# A minibinder against Psychrobacillus lactate dehydrogenase

Our target is lactate dehydrogenase from Psychrobacillus, or possibly one domain of it: MEILLNRLHEGIEYLTSQGKQVTLIRMNPDIFESLTQDELSNVETTINAATVFGVPMEADENVEKYEFIISRPLN

Our starting binder has 72 residues: SYSKKEVKLYIRYKFRLMRIYFRYGIDNEKAIAEAAEAEKAEAIKEEPEHADRMFDLALANSREEMEARAAQ

Modelled complex:
Amino acid sequence: MEILLNRLHEGIEYLTSQGKQVTLIRMNPDIFESLTQDELSNVETTINAATVFGVPMEADENVEKYEFIISRPLN
Amino acid sequence: SYSKKEVKLYIRYKFRLMRIYFRYGIDNEKAIAEAAEAEKAEAIKEEPEHADRMFDLALANSREEMEARAAQ
């Protein structure tokens, strides 16, 4: 779990450093469930929504691990 | 509003229920109900303070979600 959180955080920071905004993380349902089952300070959940490092996340069976969705690439 | 533990349990039960729906298909209501009842009994044994309420919420919402996905 800690390795996964580190990879997500590093991915978000890298894309942000490139001038991109990560607007959503889509992930395999098993990963989504695992992130929501521990008391992780970087994962916030309600009945209707979930975020990791402040970025919305969603479960999707068609995703093998996770994908970053970005809104505006620079150059 | 719901506590962090209640939300955690809700998500856990929702995913268990969605797996039941995928196993049997939404039209097999009897098999789904029987499997969901067994899962609820286990959830109550695991978390007697919260499971009844949170499982019922997850059951209602998972039915709606599966019906919406089948309509696509």

Let's begin with the site. A target helix presents Pro29, Asp30, Phe32, Glu33, Thr36 and Gln37. Beside it, strands and loops supply Thr45 through Ala49, along with Ala59 and Glu61.

The binder meets this surface mainly with helix 1. Its Val7, Tyr10, Ile11 and Phe15 lie against the target, Lys8 and Arg12 hydrogen-bond to target Gln37, and Arg19 pairs with target Asp30 and Glu33. From a loop, binder Tyr2 touches target Ile47, and from helix 3, Arg69 reaches target Glu61.

All the structures are computed, and every verdict on binding is a prediction from a modelled interface, with nothing measured. We compare each variant with the best so far, which I call the working design.

## The interface and its supporting helices

We start with K14Y/A35E, in binder helices 1 and 2. Neither Lys14 nor Ala35 keeps up a contact with the target. With these swaps, the binder is predicted to hold the target more tightly, and both enter the working design. Tyr14 and Glu35 make no lasting contact either, so the contacts don't explain the gain, and we can't credit either swap alone.

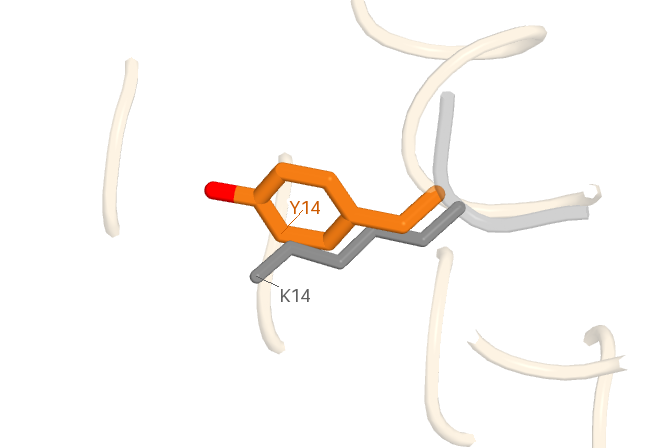
Here is K14Y, old side chain gray and new one orange, with no target residue (blue in these close-ups) near enough to draw. These views use one predicted model apiece and draw its polar contacts as dashes; the text follows the consensus of the predictions, so the two can differ.

Next is M54V, in helix 3, where binder Met54 just grazes target Ile47. As long as this swap is included, the binder is expected to fall far short of the working design. It no longer settles into a reliable position on the target. Perhaps methionine supports the binder's own fold in a way that short, branched valine cannot. Met54 stays.

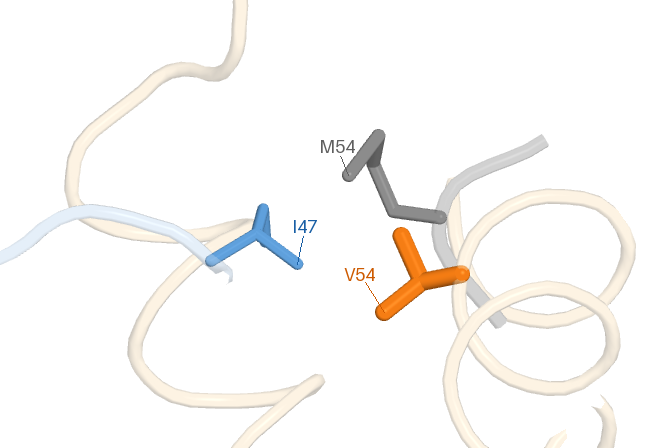
The M54V swap appears with target Ile47.

V7I adds a carbon to Val7 in helix 1, which rests against target Thr45 and Thr46. In the prediction, this variant looks like a worse binder than the working design. Its placement is uncertain, so we have no new contacts to read. Isoleucine's particular shape may fit poorly beside those threonines, and we keep valine.

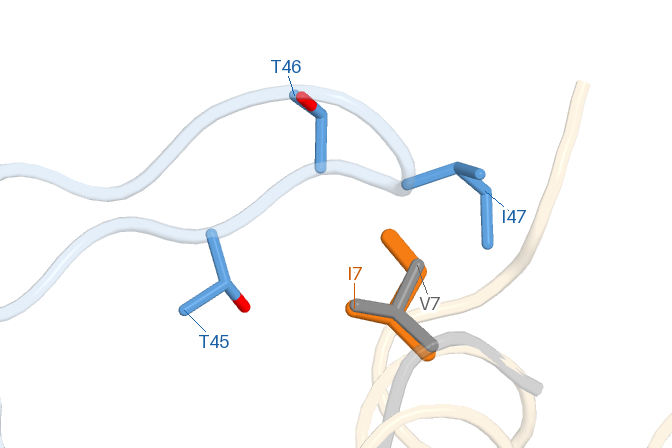
We see V7I beside target Thr45, Thr46 and Ile47.

## The middle of helix 1 and its surroundings

One turn along, I11W replaces binder Ile11, which touches target Thr36 and Thr45. The computed outcome is a large stabilization of the complex, and we carry the swap forward.

Trp11 lies against target Phe32, Thr36, Asn48 and Ala49 and hydrogen-bonds to the backbone of Thr46. Binder Tyr10 also gains packing and a hydrogen bond with target Asn48. Because this swap comes alone, we can give it the credit. The broad indole ring probably spans the space between the target's helix and strands, while its NH offers a hydrogen-bond donor that isoleucine's side chain lacks.

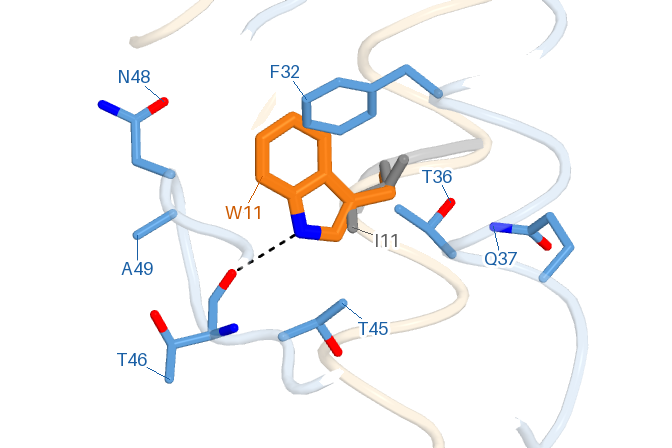
The I11W swap sits among target Phe32, Thr36, Gln37, Thr45, Thr46, Asn48 and Ala49.

A31K/E46K adds positive charge to binder helix 2, where neither original residue steadily touches the target. Predicted affinity stays about the same, and the working design stands. The lysines find no lasting partners, which suggests that charge away from the interface does little for this acidic site. Binder Tyr10 and Trp11 lose their contacts with target Asn48 at no evident cost.

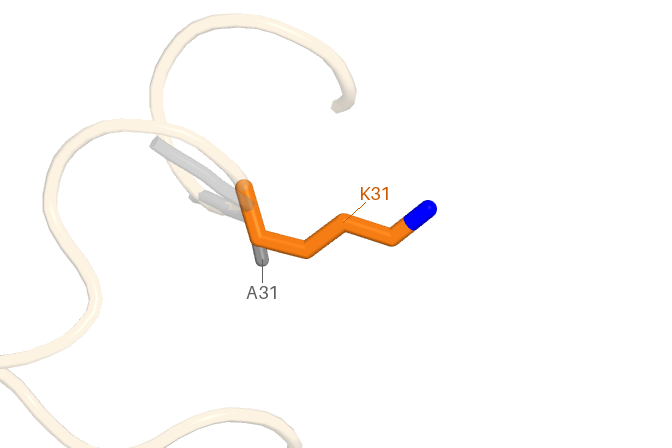
This is A31K, with no target residue close enough to draw.

Back on helix 1, R19M replaces Arg19, which in the working design forms a salt bridge with target Glu33. Against that design, this variant likely loses on binding by a wide margin. No dependable bound arrangement emerges. Methionine is long and flexible but neutral, so my inference is that this acidic patch needs the arginine's charge.

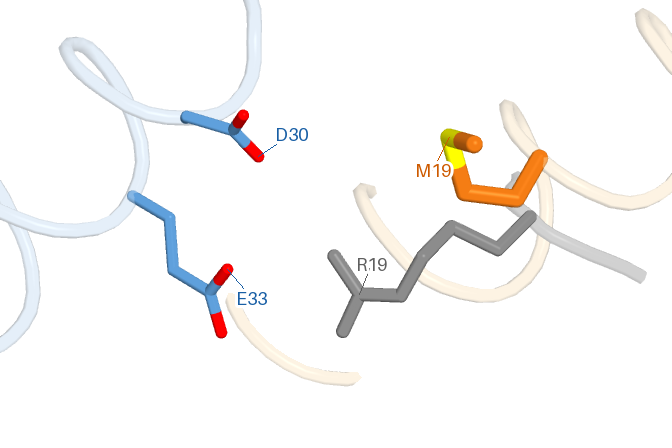
The R19M swap is shown with target Asp30 and Glu33.

Now consider W11Y/F15S. Binder Trp11 reaches from target Phe32 and Thr36 to Asn48 and Ala49, while Phe15, a turn further on, nestles against target Pro29, Phe32, Glu33 and Ala59. With this pair, the binder is predicted to hold on far more loosely.

Tyr11 still packs broadly and hydrogen-bonds to the target backbone at Thr46 and Ala49, but Ser15 touches only target Glu33. New links from binder Arg16 to target Glu33 and from binder Arg69 to the target's Ala59 backbone don't compensate. Losing the phenyl ring is a plausible cause, though the swaps aren't separated.

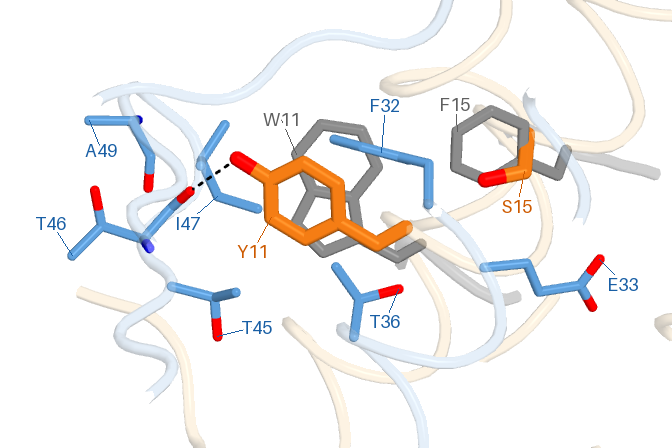
Here W11Y/F15S faces target Phe32, Glu33, Thr36, Thr45, Thr46, Ile47 and Ala49.

## The early turns of helix 1

V7L/Y10S changes binder Val7, beside target Thr45 and Thr46, and binder Tyr10, which leans on target Ile47 and Asn48 and hydrogen-bonds to the latter. With these swaps included, the binder is expected to track the working design closely, and we don't adopt them.

Leu7 touches target Thr46 and Ile47, while Ser10 only brushes Ile47. Binder Trp11 picks up target Thr45, and binder Asn61 bonds to the target's Ile47 backbone. Gains may offset losses here, and extra size at position 7 seems tolerable in this setting.

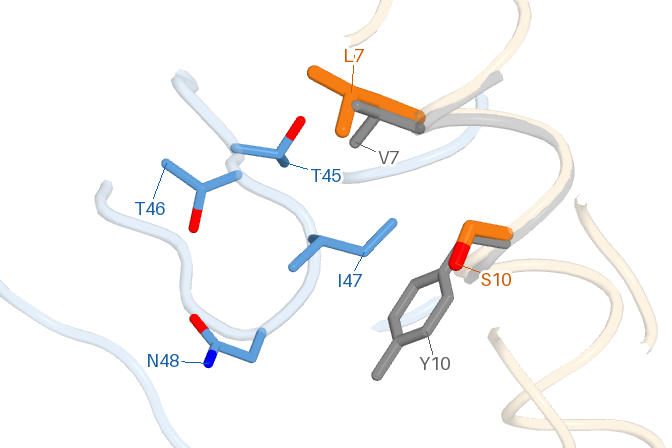
We see V7L/Y10S along target Thr45, Thr46, Ile47 and Asn48.

K8Y/R12H replaces binder Lys8 and Arg12, both hydrogen-bond partners of target Gln37. As modelled, this variant looks like a far worse binder. Tyr8 lies against target Glu33, Thr36 and Gln37, and His12 touches and bonds to Glu33. The hydrogen bonds to Gln37 are gone, however, and binder Tyr10 and Trp11 let go of target Asn48. The new packing probably can't replace that polar grip on Gln37.

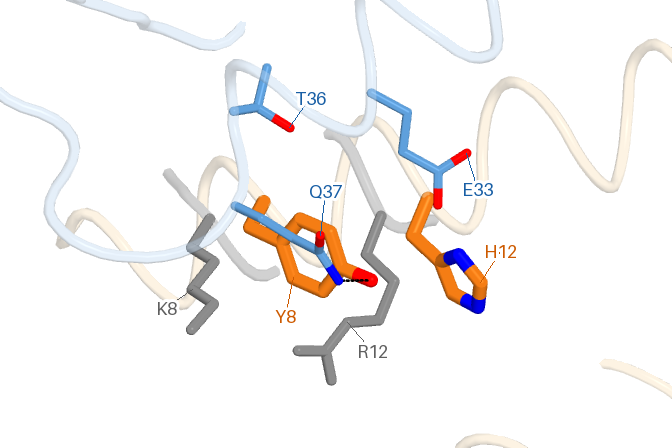
The K8Y/R12H swaps appear with target Glu33, Thr36 and Gln37.

## Along the binding face

W11E/F22N changes binder Trp11, in its seat by target Phe32 and Ala49, and Phe22, which sits late in helix 1 and touches target Glu61. The computed outcome is a severely destabilized complex, with no trustworthy placement of the binder. Burying a carboxylate where the indole sits is probably costly, although removing the ring at position 22 may contribute too.

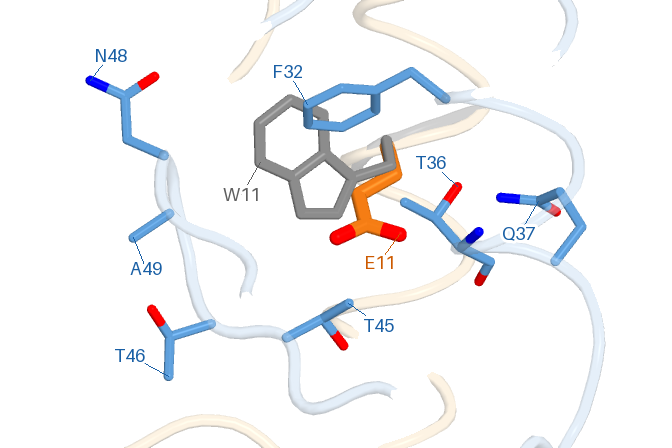
Here W11E, laid onto the earlier design's pose, is shown with target residues including Phe32, Thr36, Thr46 and Ala49.

K8Q/F15Y alters binder Lys8, the partner of target Gln37, and adds a hydroxyl to Phe15, by target Pro29, Phe32, Glu33 and Ala59. Predicted affinity drops sharply.

Gln8 bonds to the target backbone at Thr36 and Gln37. Tyr15 touches target Phe32, Glu58 and Ala59 but leaves Pro29 and Glu33. Binder Arg12 gains a salt bridge with target Glu33, while Trp11 loses target Thr36 and Tyr10 loses target Asn48. The hydroxyl may shift the ring and its neighbours, but either swap could be responsible.

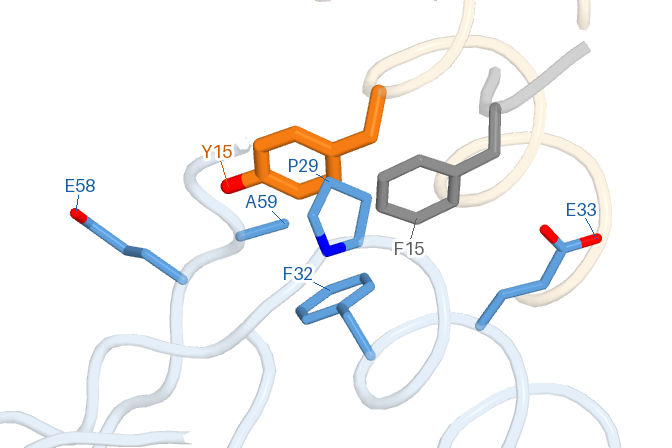
The F15Y swap sits among target Pro29, Phe32, Glu33, Glu58 and Ala59.

Y2R/R12L changes the binder's loop residue Tyr2, which rests on target Ile47, and Arg12, which bonds to target Gln37. Against the working design, this pair likely loses heavily on binding. The bound position becomes unclear. Either swap could be a mismatch, since one brings charge to a hydrophobic contact and the other removes a hydrogen-bonding side chain.

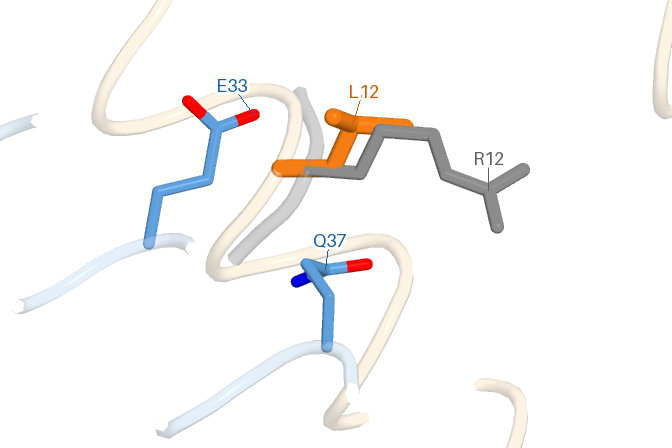
We see R12L with target Glu33 and Gln37.

R12E/L57D puts acids in place of binder Arg12, at target Gln37, and Leu57, which reaches target Ile47 from helix 3. This binder is predicted to hold the target more loosely. Glu12 only skims target Glu33 and Gln37, and Asp57 has no steady partner, although binder Tyr10 gains a bond to the target's Asn48 backbone. The lost hydrogen bond and the lost hydrophobic contact may both matter.

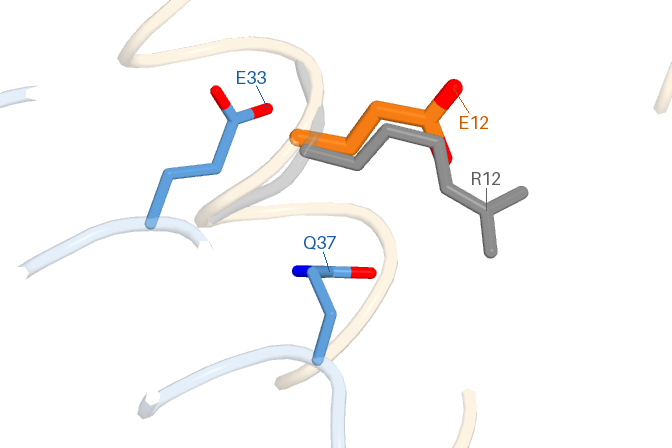
The R12E swap appears beside target Glu33 and Gln37.

V7N/Y14P changes binder Val7, against target Thr45 and Thr46, and Tyr14, which now lightly touches target Asn48. As long as both swaps are included, we expect the binder to underperform the working design badly. It can't be placed with any confidence. Proline lacks the backbone NH a helix relies on and may disrupt helix 1, while asparagine may weaken the packing at position 7.

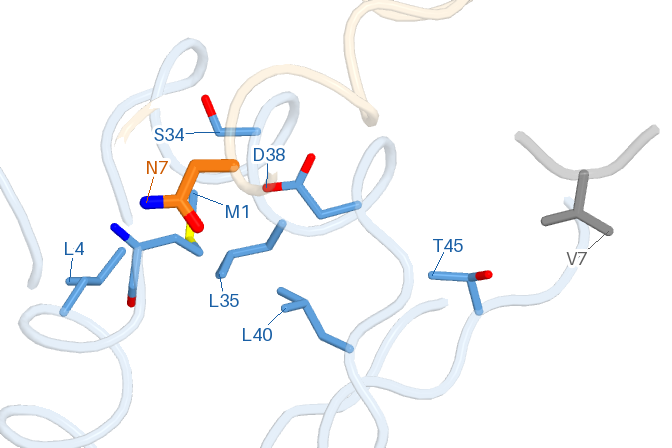
Here V7N, laid onto the earlier design's pose, is shown with target residues including Leu35, Asp38, Leu40 and Thr45.

F15D, on its own, replaces the binder ring that meets target Pro29, Phe32, Glu33 and Ala59. In the prediction, this variant looks like a worse binder. Asp15 keeps target Phe32 and Glu33 and hydrogen-bonds to Thr36 and Gln37, but binder Lys8 loses Gln37 entirely. An acid probably suits this partly hydrophobic patch poorly. The new bonds, and added packing by binder Trp11 and Phe22, may soften the loss.

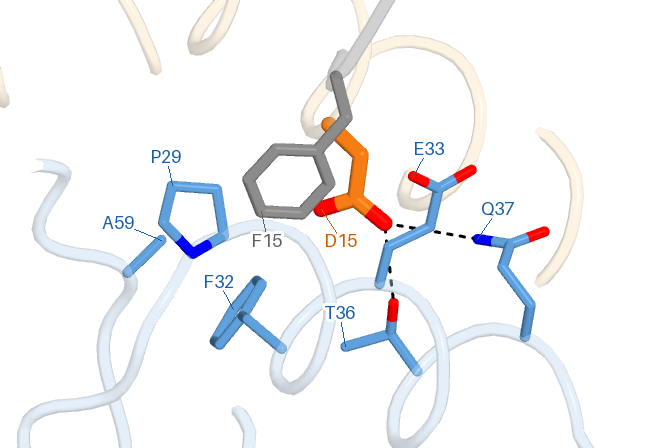
The F15D swap faces target Pro29, Phe32, Glu33, Thr36, Gln37 and Ala59.

## Helix 3 and the target's acidic side

D56N removes a charge from helix 3, where binder Asp56 has no regular contact with the target. The computed outcome is an essentially unchanged complex, so we keep aspartate. Asn56 doesn't engage the target either, which probably explains the tie, even though binder Tyr10 stops resting against target Asn48.

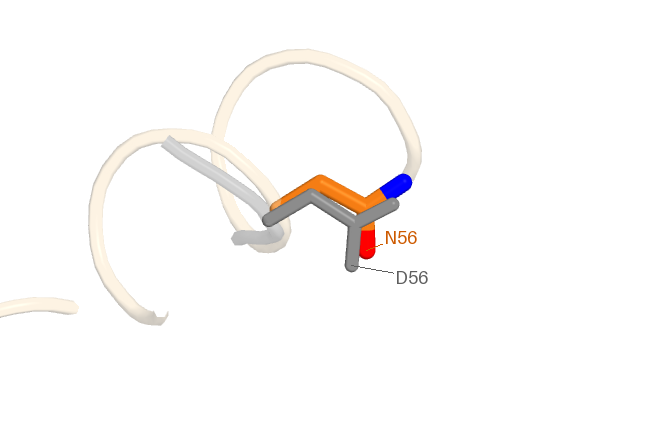
This is D56N, with no target residue near enough to show.

F22I/N61D changes binder Phe22, against target Glu61, and the binder's own Asn61 in helix 3, against target Asn48. Predicted affinity goes up, and both swaps join the working design.

Ile22 and Asp61 keep the same partners. Binder Tyr10 now directs its hydrogen bond to the backbone of target Asn48, and binder Arg69 bonds to the backbone of target Ala59. That suggests a small, favorable reseating, which we can't assign to either swap.

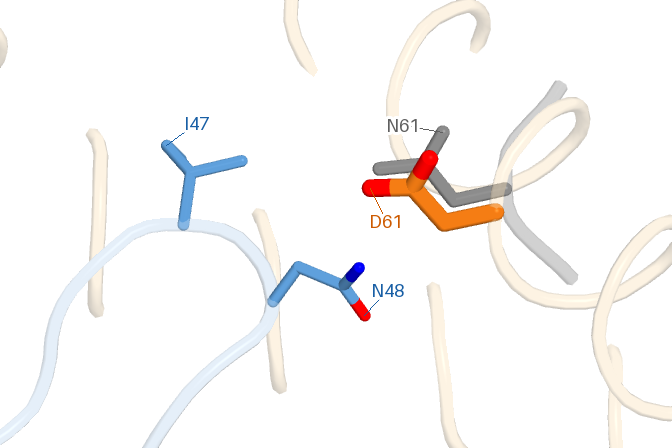
We see N61D with target Ile47 and Asn48.

R12D reverses the charge of binder Arg12, still bonded to target Gln37. Against the updated working design, it likely loses on binding. Asp12 sits near the similarly charged target Glu33. Binder Arg19 also loses its salt bridge to target Asp30, and Arg69 its bond to target Ala59. Repulsion and the missing Gln37 bond are the probable causes, in keeping with the other variants that replace Arg12.

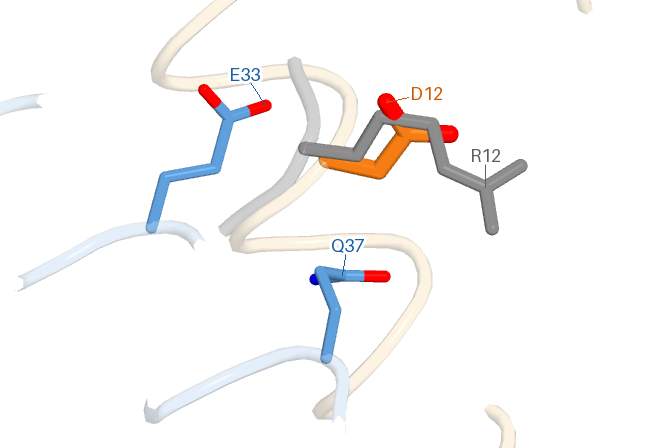
The R12D swap is shown with target Glu33 and Gln37.

F15W/I22V enlarges binder Phe15, by target Pro29, Phe32, Glu33 and Ala59, and trims Ile22, by target Glu61. With these swaps, the binder is predicted to hold the target far more loosely. Trp15 keeps those neighbours and bonds to target Thr36, but binder Lys8 loses target Gln37, and Val22 scarcely reaches Glu61. The larger ring may nudge helix 1 out of place, and the shorter valine may add to the cost.

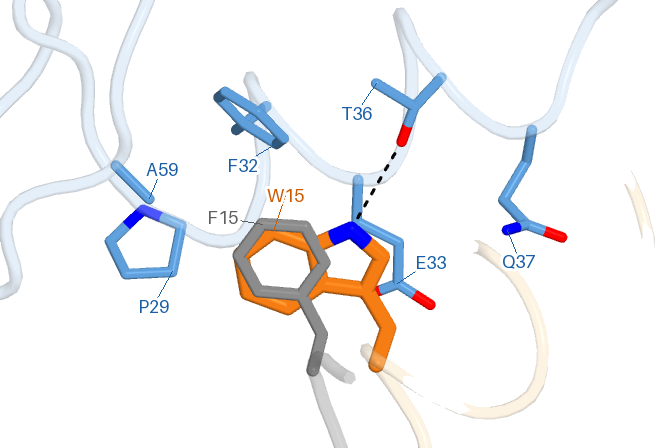
The F15W swap sits among target Pro29, Phe32, Glu33, Thr36, Gln37 and Ala59.

## The interface as a whole

Our best design carries I11W/K14Y/F22I/A35E/N61D. It is predicted to bind far better than the start, and its interface is modelled with confidence.

Here is its sequence: SYSKKEVKLYWRYYFRLMRIYIRYGIDNEKAIAEEAEAEKAEAIKEEPEHADRMFDLALADSREEMEARAAQ

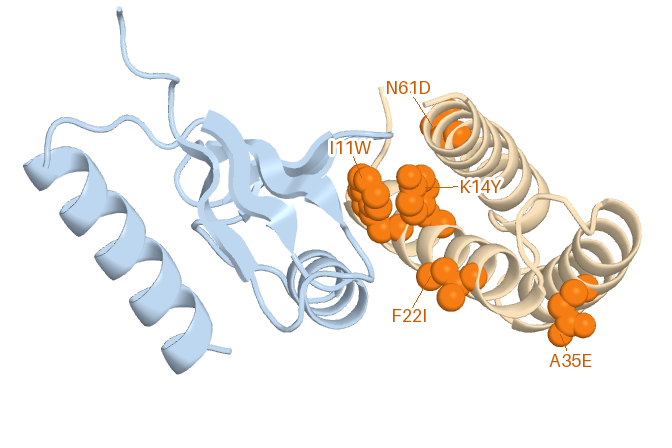
The whole final complex shows the target in pale blue, the binder in pale orange, and side chains that differ from the start as orange spheres.

So what does this target want? The predictions favor a binder helix with an aromatic centre. Tryptophan at position 11 spans target Phe32 to Ala49 and bonds to the Thr46 backbone, while phenylalanine at 15 covers the patch around target Pro29 and Ala59. Around that centre, they favor long, basic side chains: Lys8 and Arg12 for target Gln37, and Arg19 for target Asp30 and Glu33.

At the edges, they favor keeping hydrophobic side chains near target Thr45 through Ile47, with some latitude at binder positions 7 and 10. The binder's Ile22 with Asp61, and Tyr14 with Glu35, are supported only as pairs.

The predictions argue against acids at binder positions 12 and 15, and probably 11, and against isoleucine at 7, methionine at 19 and valine at 54. Paired swaps also caution against proline within helix 1, and against gaining new contacts at the price of the hydrogen bonds to target Gln37.